User: A tyrosine on a beta strand is the only aromatic residue in this site on the phosphocarrier protein HPr from Eubacteriales. Beside it runs a helix rich in glutamates.

The target sequence is: METYKHLIISRDGLHARIAVYLAKICRDAESTVEVRNKERRANGKEVFSVMNLYANQGDELEFLVDGSDEEEILGQIAVFCGEYL

The starting nanobody is: QVQLQESGGGLVQAGGSLRLSCAASGYSISFNVMAWYRQAPGKEREFVAAIFRNGLTAYADSVKGRFTISRDNAKNTVYLQMNSLKPEDTAVYYCAAFRRSGGSGEWYWGQGTQVTVSS

Predicted starting complex, target first:
């Protein structure tokens, strides 16, 4: 299992369009992806689960990736976060 | 310890080209991702381009078609070829590398190299 923490700097936070992009990355993975915001947890493969994190500017997301491709997927998530969040 | 050193920055006229280099030392070049970010004065740091271990690349929309990221594994070096430069490309360009350390992924950053594009 690999983890990554990202502080959200984007003014718009983790809104619907961005949640769709994240879910696409995660659905293409063999690994499981959990996303956390404070006490909230989401299945990274499910758009509505991710949106229910209610993640906004200033929140810190934690990604937990577990599987055979976990290192590759974590790298893709890190680039995604740097680009959009 | 990981060290990233950028080079190749400078002053160039609009429409010109520059090639940035980033040499990595301290560990073998087995980073999951190597990337370029930039920060203009008074603005937030923004993503420019990334190259993954498997050779896939990603680009910010603002640089697609003009910039090309590549890597030379034998030299532990990543490059950013910047063509058709515009004044809005003026920034400090940072090399970044993402790797696992102790079960978590972390970004490592270089010191930056200044790129100035004059009109």
């Amino acid at each position: 299992m690999e983890t990554y923490k990202h502080l959200i700097i984007s003014r718009d936070g983790l809104h619907a369009r961005i949640a769709v992009y994240l879910a696409k990355i995660c659905r293409d993975a063999e690994s499981t992806v959990e996303v956390r915001n404070k006490e909230r947890r989401a299945n990274g493969k499910e758009v509505f689960s991710v949106m229910n994190l209610y993640a906004n500017q200033g929140d810190e997301l934690e990604f937990l990736v577990d599987g055979s491709d976990e290192e590759e997927i974590l790298g893709q998530i890190a680039v995604f976060c740097g680009e959009y969040l | 310890q990981v060290q990233l050193q950028e080079s190749g920055g400078g002053l160039v006229q609009a429409g010109g080209s520059l090639r940035l280099s980033c040499a990595a030392s301290g560990y073998s070049i087995s980073f999951n991702v190597m990337a370029w970010y930039r920060q203009a004065p008074g603005k937030e740091r923004e993503f420019v381009a990334a190259i993954f271990r498997n050779g896939l690349t990603a680009y910010a929309d603002s640089v697609k078609g003009r910039f090309t990221i590549s890597r030379d594994n034998a030299k532990n070096t990543v490059y950013l070829q910047m063509n058709s430069l515009k004044p809005e490309d003026t920034a400090v360009y940072y090399c970044a590398a993402f790797r696992r350390s102790g079960g978590s992924g972390e970004w490592y950053w270089g010191q930056g190299t200044q790129v100035t594009v004059s009109s």

How do the two meet?

Expert: Every structure here is a prediction, and each effect on binding reflects a computed assessment of the interface, not an experiment. That tyrosine, the target's Y4, lies against F98 and W107 of the nanobody's CDR3 loop, whose backbone also pairs with target T3. The binder's CDR1, CDR2 and framework cover the helix around target G75 and V79, while its R53 and R100 form salt bridges with target E71. R100 also reaches target E2.

User: With that as the working design, what does the binder substitution N54->D do?

Expert: It ranks far lower. N54 in CDR2 hydrogen-bonds to target E72, and the aspartate variant has no reliably predicted placement. A likely reason is that a neutral hydrogen-bond donor becomes a negative charge facing another negative charge.

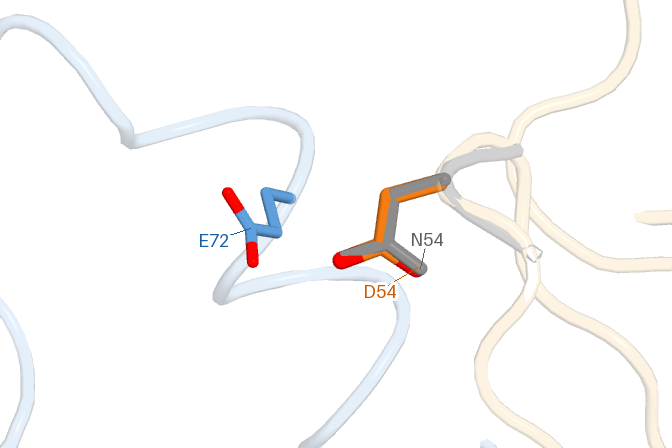
N54->D overlaid on the earlier pose near target E72, with the old side chain gray, the new one orange and target residues blue. Each close-up shows one of several predicted models, with close polar atoms joined by dashes; only those that persist from model to model count as bonds in the text.

User: What about F52->S, in the same loop?

Expert: This step ranks far lower, so F52 stays. Its ring rests on Q76 and V79 of the target helix. The serine variant's position is uncertain, but such a small polar side chain probably cannot replace that broad nonpolar contact.

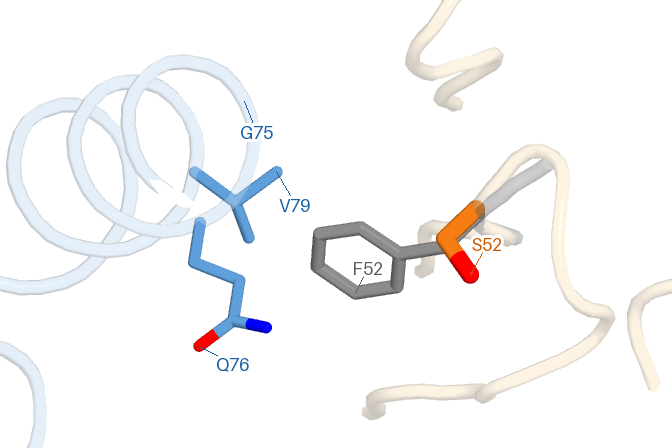
F52->S overlaid on the earlier pose, with target G75, Q76 and V79.

User: How does A50->G fare?

Expert: Far lower in rank than the working design. The methyl group of A50 in CDR2 sits against target V79, and without it the complex is not modelled with confidence. Glycine may leave a gap there, loosen the binder's backbone, or both.

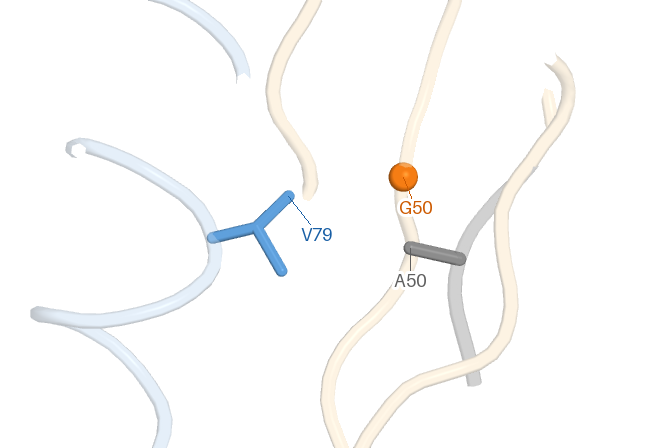
A50->G beside target V79.

User: And G103->L in CDR3?

Expert: The leucine variant ranks far lower. G103 makes a main-chain hydrogen bond with the backbone of target T3, and no dependable arrangement emerges after the substitution. Glycine allows close approach and unusual backbone angles, either of which a bulky side chain could prevent.

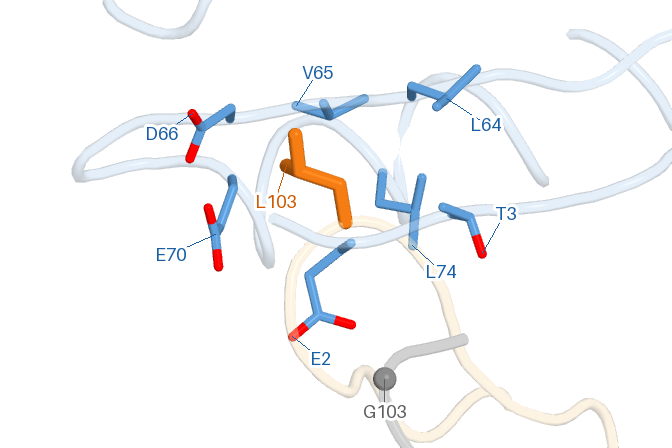
G103->L overlaid on the earlier pose, with target residues including E2, T3 and L74.

User: What happens with F52->I?

Expert: It ranks lower, though the drop is smaller than with serine. How this variant sits is unclear. Isoleucine keeps some hydrophobic bulk, which may soften the loss, but its branched shape presumably covers target Q76 and V79 less well than a flat ring.

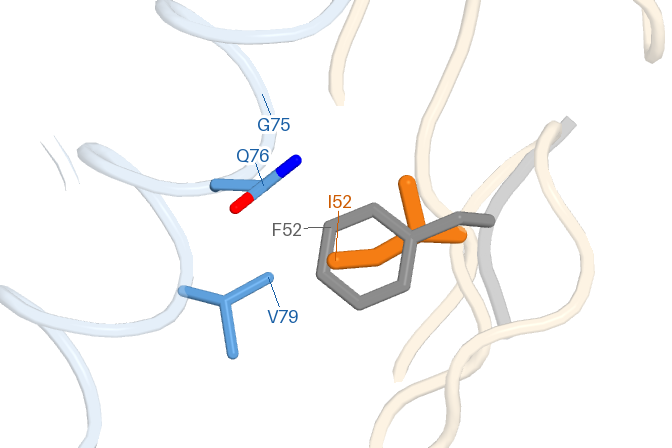
F52->I with target G75, Q76 and V79.

User: How does V33->L in CDR1 compare?

Expert: It ranks far lower and is not kept. V33 lies against target G75 and V79, where the glycine's lack of a side chain lets the binder come close to the helix. Leucine gives no trustworthy model of the complex, and its extra reach may be too much for that space.

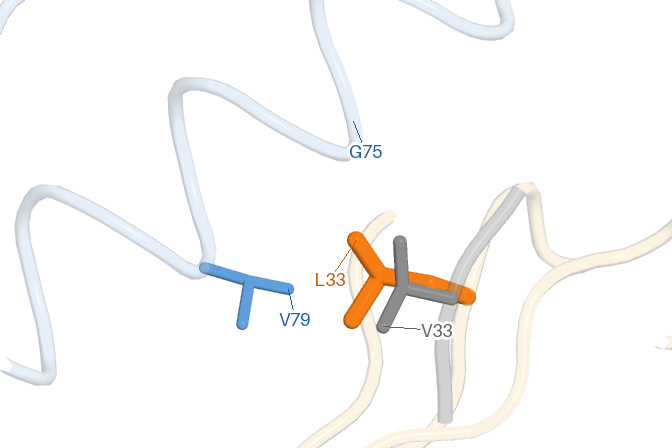
V33->L with target G75 and V79.

User: What does S104->G do?

Expert: The design ranks far lower. S104 in CDR3 only grazes target E2 and T3, so its contacts do not explain the drop or the variant's uncertain placement. One possibility is that another glycine, between the binder's G103 and G105, leaves the segment too flexible to pair steadily with the target strand.

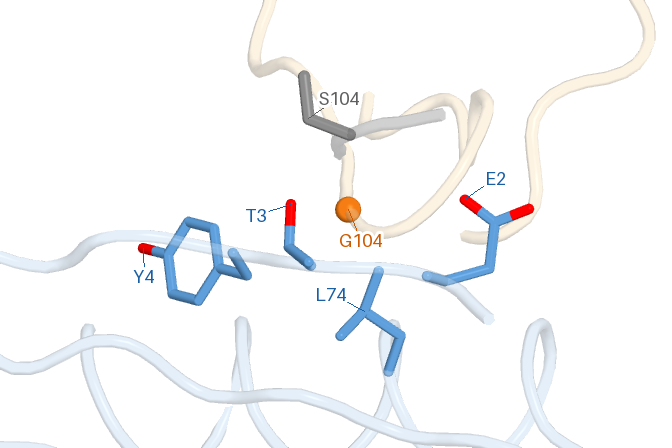
S104->G overlaid on the earlier pose, with target E2, T3, Y4 and L74.

User: And G103->V?

Expert: Like leucine, valine ranks far lower. The glycine's backbone bond to target T3 gives way to an unresolved binding mode. Two different aliphatic side chains with the same result suggest that this spot has little room, or needs a conformation that glycine adopts easily.

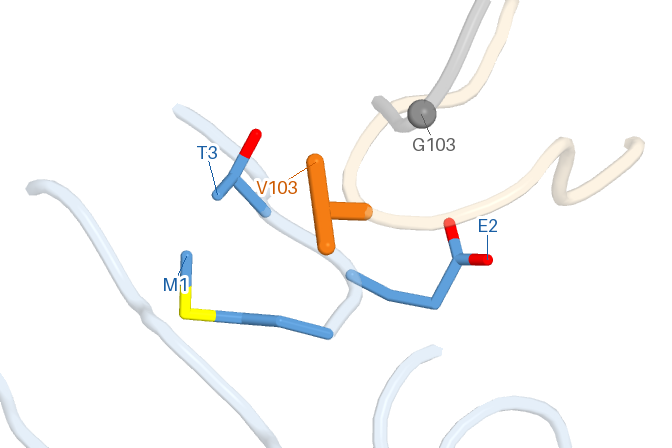
G103->V overlaid on the earlier pose, with target M1, E2 and T3.

User: What if N32->L and F52->T come together?

Expert: The pair ranks far lower, so the starting sequence remains the working design. N32 in CDR1 hydrogen-bonds to the backbone of target E71, and F52 covers target Q76 and V79. Leucine's side chain cannot make that bond, and threonine has no ring. Either loss could matter, but the variant cannot be placed reliably and this step does not separate them.

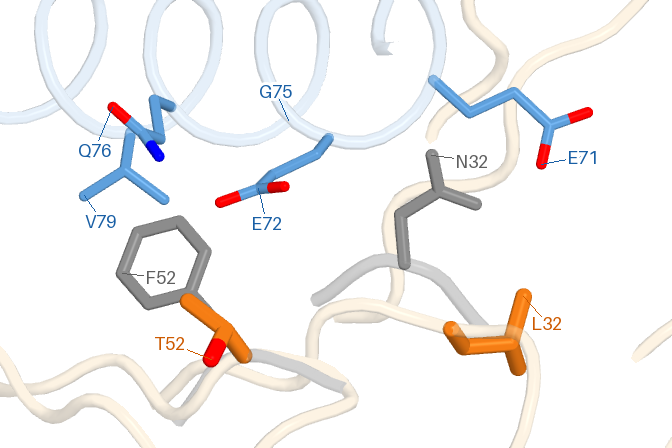
N32->L and F52->T overlaid on the earlier pose, with target E71, E72, G75, Q76 and V79.

User: What about L56->T in CDR2?

Expert: This ranks far higher and becomes the working design. Neither leucine nor threonine keeps up a contact with the target, although elsewhere the binder's R100 now packs against target E71. Direct contacts at position 56 therefore do not explain the gain. A smaller, more polar, beta-branched residue may favor a useful CDR2 shape.

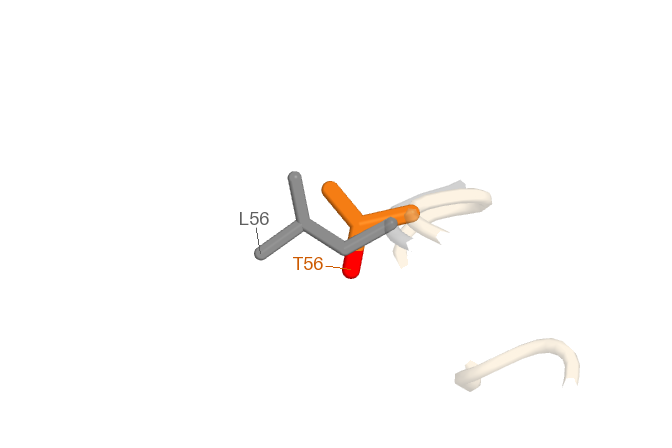
L56->T, with no target residue near enough to be drawn.

User: With T56 in place, how does G105->I do?

Expert: It ranks far lower. G105 supplies CDR3's other backbone hydrogen bond to target T3, and the prediction finds no settled position for the isoleucine variant. A branched side chain plausibly crowds the target strand or bends the loop away from it.

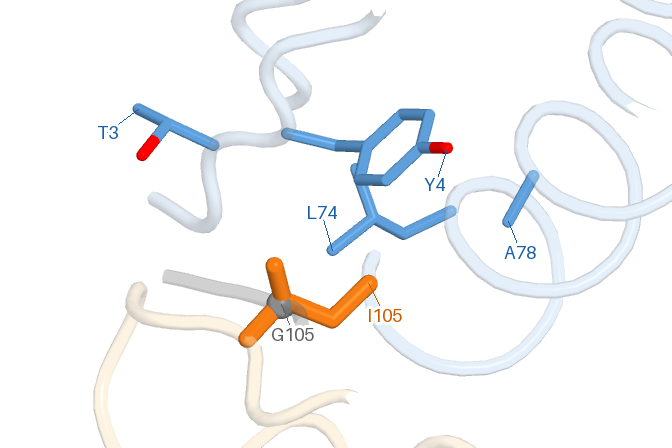
G105->I overlaid on the earlier pose, with target T3, Y4, L74 and A78.

User: What follows from W107->M?

Expert: A far lower rank. W107 in CDR3 hydrogen-bonds to target Y4 and packs against Y4, A78 and V79, spanning strand and helix. The new contacts cannot be read with confidence, but methionine has neither the wide ring nor its hydrogen-bond donor. Hydrophobic character alone seems insufficient.

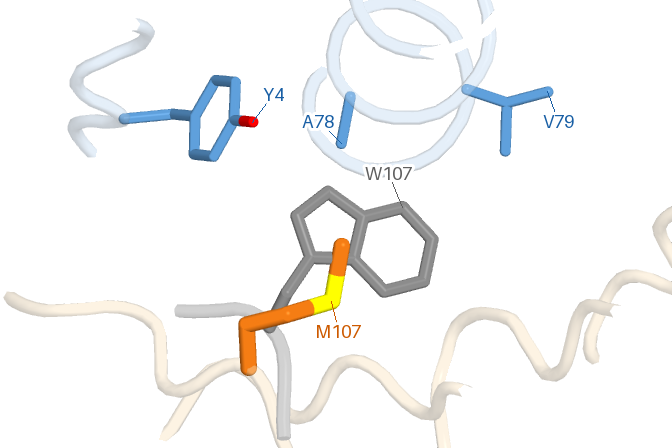
W107->M overlaid on the earlier pose, with target Y4, A78 and V79.

User: And F98->R?

Expert: Arginine ranks far lower. F98 in CDR3 nestles among target Y4, L74, G75 and A78, a largely nonpolar patch within an acidic site. The variant yields no convincing complex, probably because burying a charge in that patch is costly.

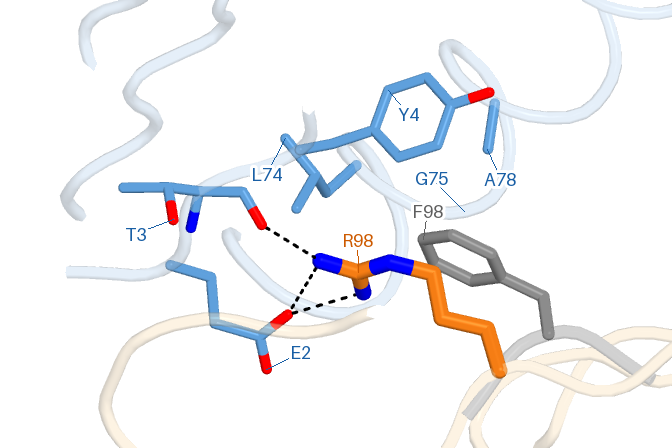
F98->R with target residues including Y4, L74, G75 and A78.

User: How about F98->Y at the same position?

Expert: That also ranks far lower, and F98 stays. Tyrosine retains the ring that meets target Y4, L74, G75 and A78, yet the binder's placement becomes doubtful. The added hydroxyl may lack room or a hydrogen-bond partner. Together with arginine, it points to a snug space that disfavors longer, more polar side chains.

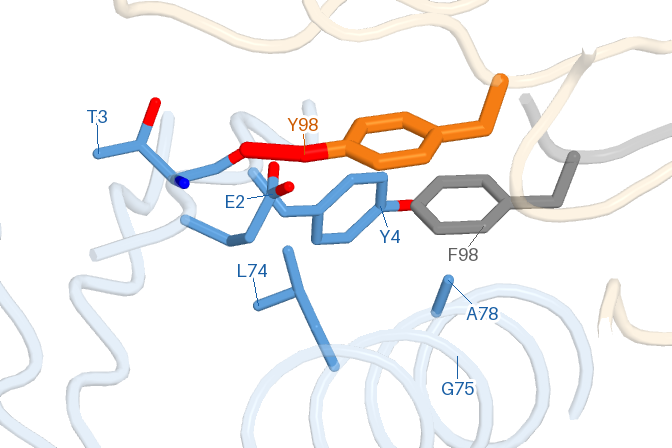
F98->Y with target E2, T3, Y4, L74, G75 and A78.

User: What do F52->Q and G103->N do together?

Expert: They rank far lower. The step removes the ring lying on target Q76 and V79 along with a glycine bonded to target T3, leaving no well-defined pose. Other single substitutions at both positions also rank lower, so either change could be responsible here.

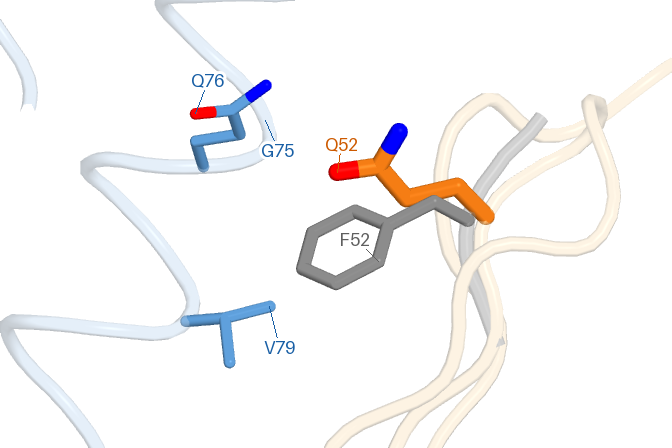
F52->Q overlaid on the earlier pose, with target G75, Q76 and V79.

User: Where does R53->N land?

Expert: It ranks lower than the working design. R53 in CDR2 forms a salt bridge with target E71, whereas asparagine makes no consistent contact. Being short and neutral, it appears to lack both the reach and the charge for that glutamate.

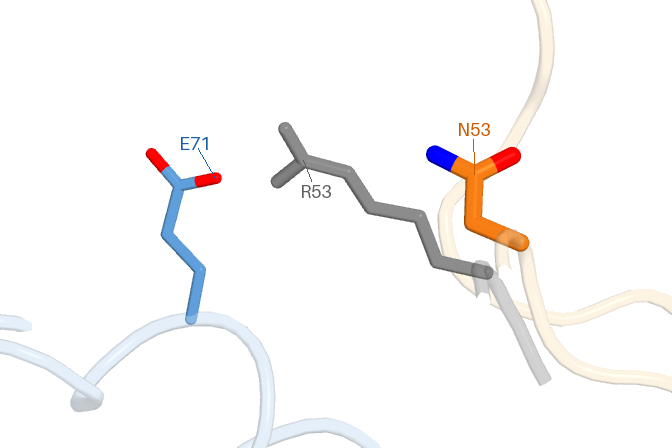
R53->N with target E71.

User: What does S104->V do?

Expert: Valine ranks higher, and V104 joins T56 in the working design. Like serine, it only brushes target E2 and T3, so the contacts offer no explanation. Valine restricts the backbone and favors extended conformations, which may help its neighbors pair with the target strand. That would also fit the far lower rank of flexible glycine here.

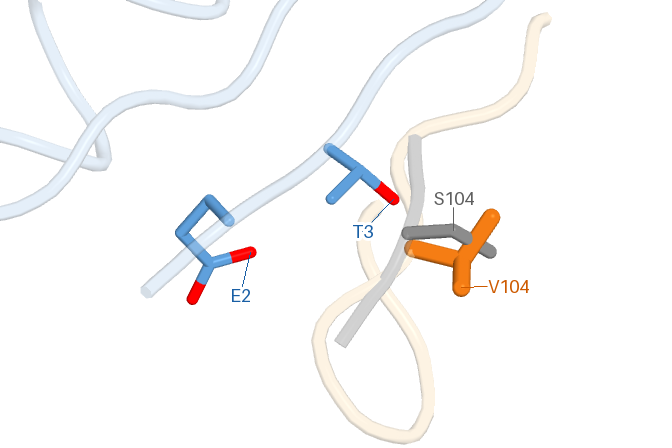
S104->V with target E2 and T3.

User: What about A58->H together with R99->L?

Expert: The combination ranks higher, and both are carried forward. A58 in CDR2 hardly reaches target V79, while histidine hydrogen-bonds to target E83 and lies against it. Position 99 in CDR3 has no lasting target contact as either arginine or leucine, and the binder's F47 loses a contact with target G82. The new bond is a plausible contributor, but neither substitution appears alone, so the gain belongs to the pair.

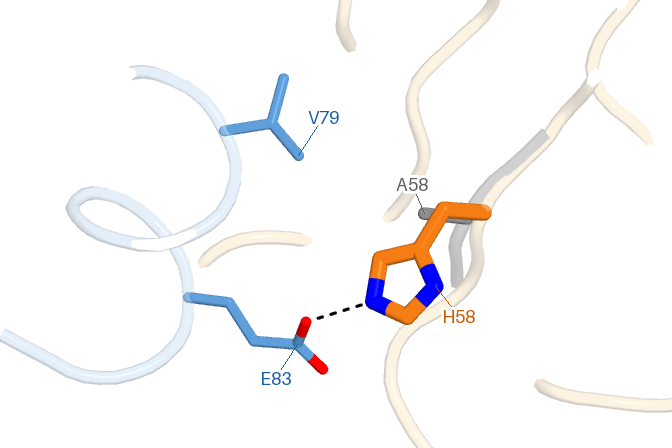
A58->H with target V79 and E83.

User: And R53->K?

Expert: The rank is essentially unchanged, and the working design keeps arginine. Lysine preserves the salt bridge with target E71. Set beside the asparagine result, this suggests that a long, positively charged side chain matters more than arginine's particular shape.

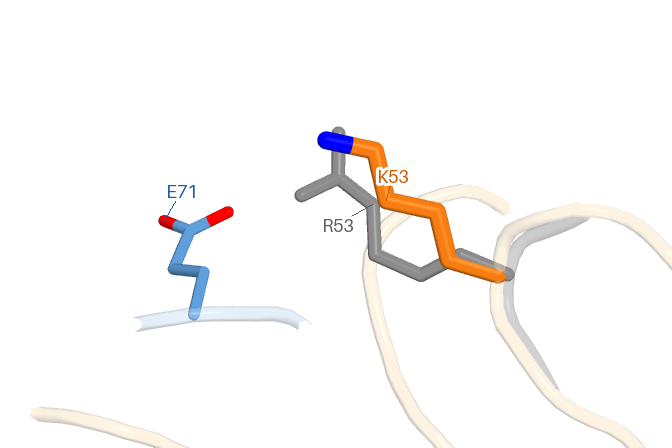
R53->K with target E71.

User: Which design ranks highest overall?

Expert: The one carrying L56->T, A58->H, R99->L and S104->V. It ranks far higher than the start, and its interface is predicted with confidence.

Its sequence is: QVQLQESGGGLVQAGGSLRLSCAASGYSISFNVMAWYRQAPGKEREFVAAIFRNGTTHYADSVKGRFTISRDNAKNTVYLQMNSLKPEDTAVYYCAAFLRSGGVGEWYWGQGTQVTVSS

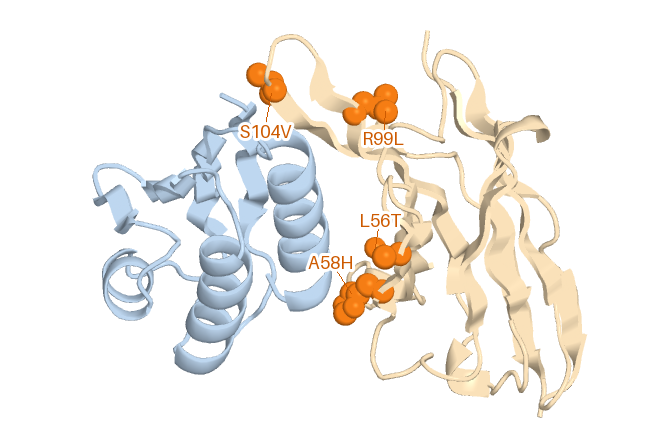
The whole final complex, with the target pale blue, the binder pale orange and side chains that differ from the start as orange spheres.

User: So what does this target want from a binder?

Expert: The predictions favor a closely fitted aromatic core, with the binder's F98 and W107 between target Y4 and the helix, and its F52 over target Q76 and V79. Beside these, they favor compact nonpolar side chains, valine at binder position 33 and alanine at 50. Along target T3, they favor glycines at binder positions 103 and 105, with valine between them.

Around that core, the target's glutamates are best matched by positive charges and hydrogen-bond donors: arginine or lysine at binder position 53 for E71, and asparagine at 54 for E72. Histidine at 58, facing target E83, is favored in combination with leucine at 99. Threonine at 56 is strongly favored despite having no steady contact. The binder's Y37, F47 and R100 also line the modelled interface, though no step tests them.

The changes to avoid, by these predictions, are an acid facing target E72, a short neutral residue at binder position 53, loss of the core rings, a polar group at 98, extra bulk at 33, 103 or 105, and glycine at 50 or 104.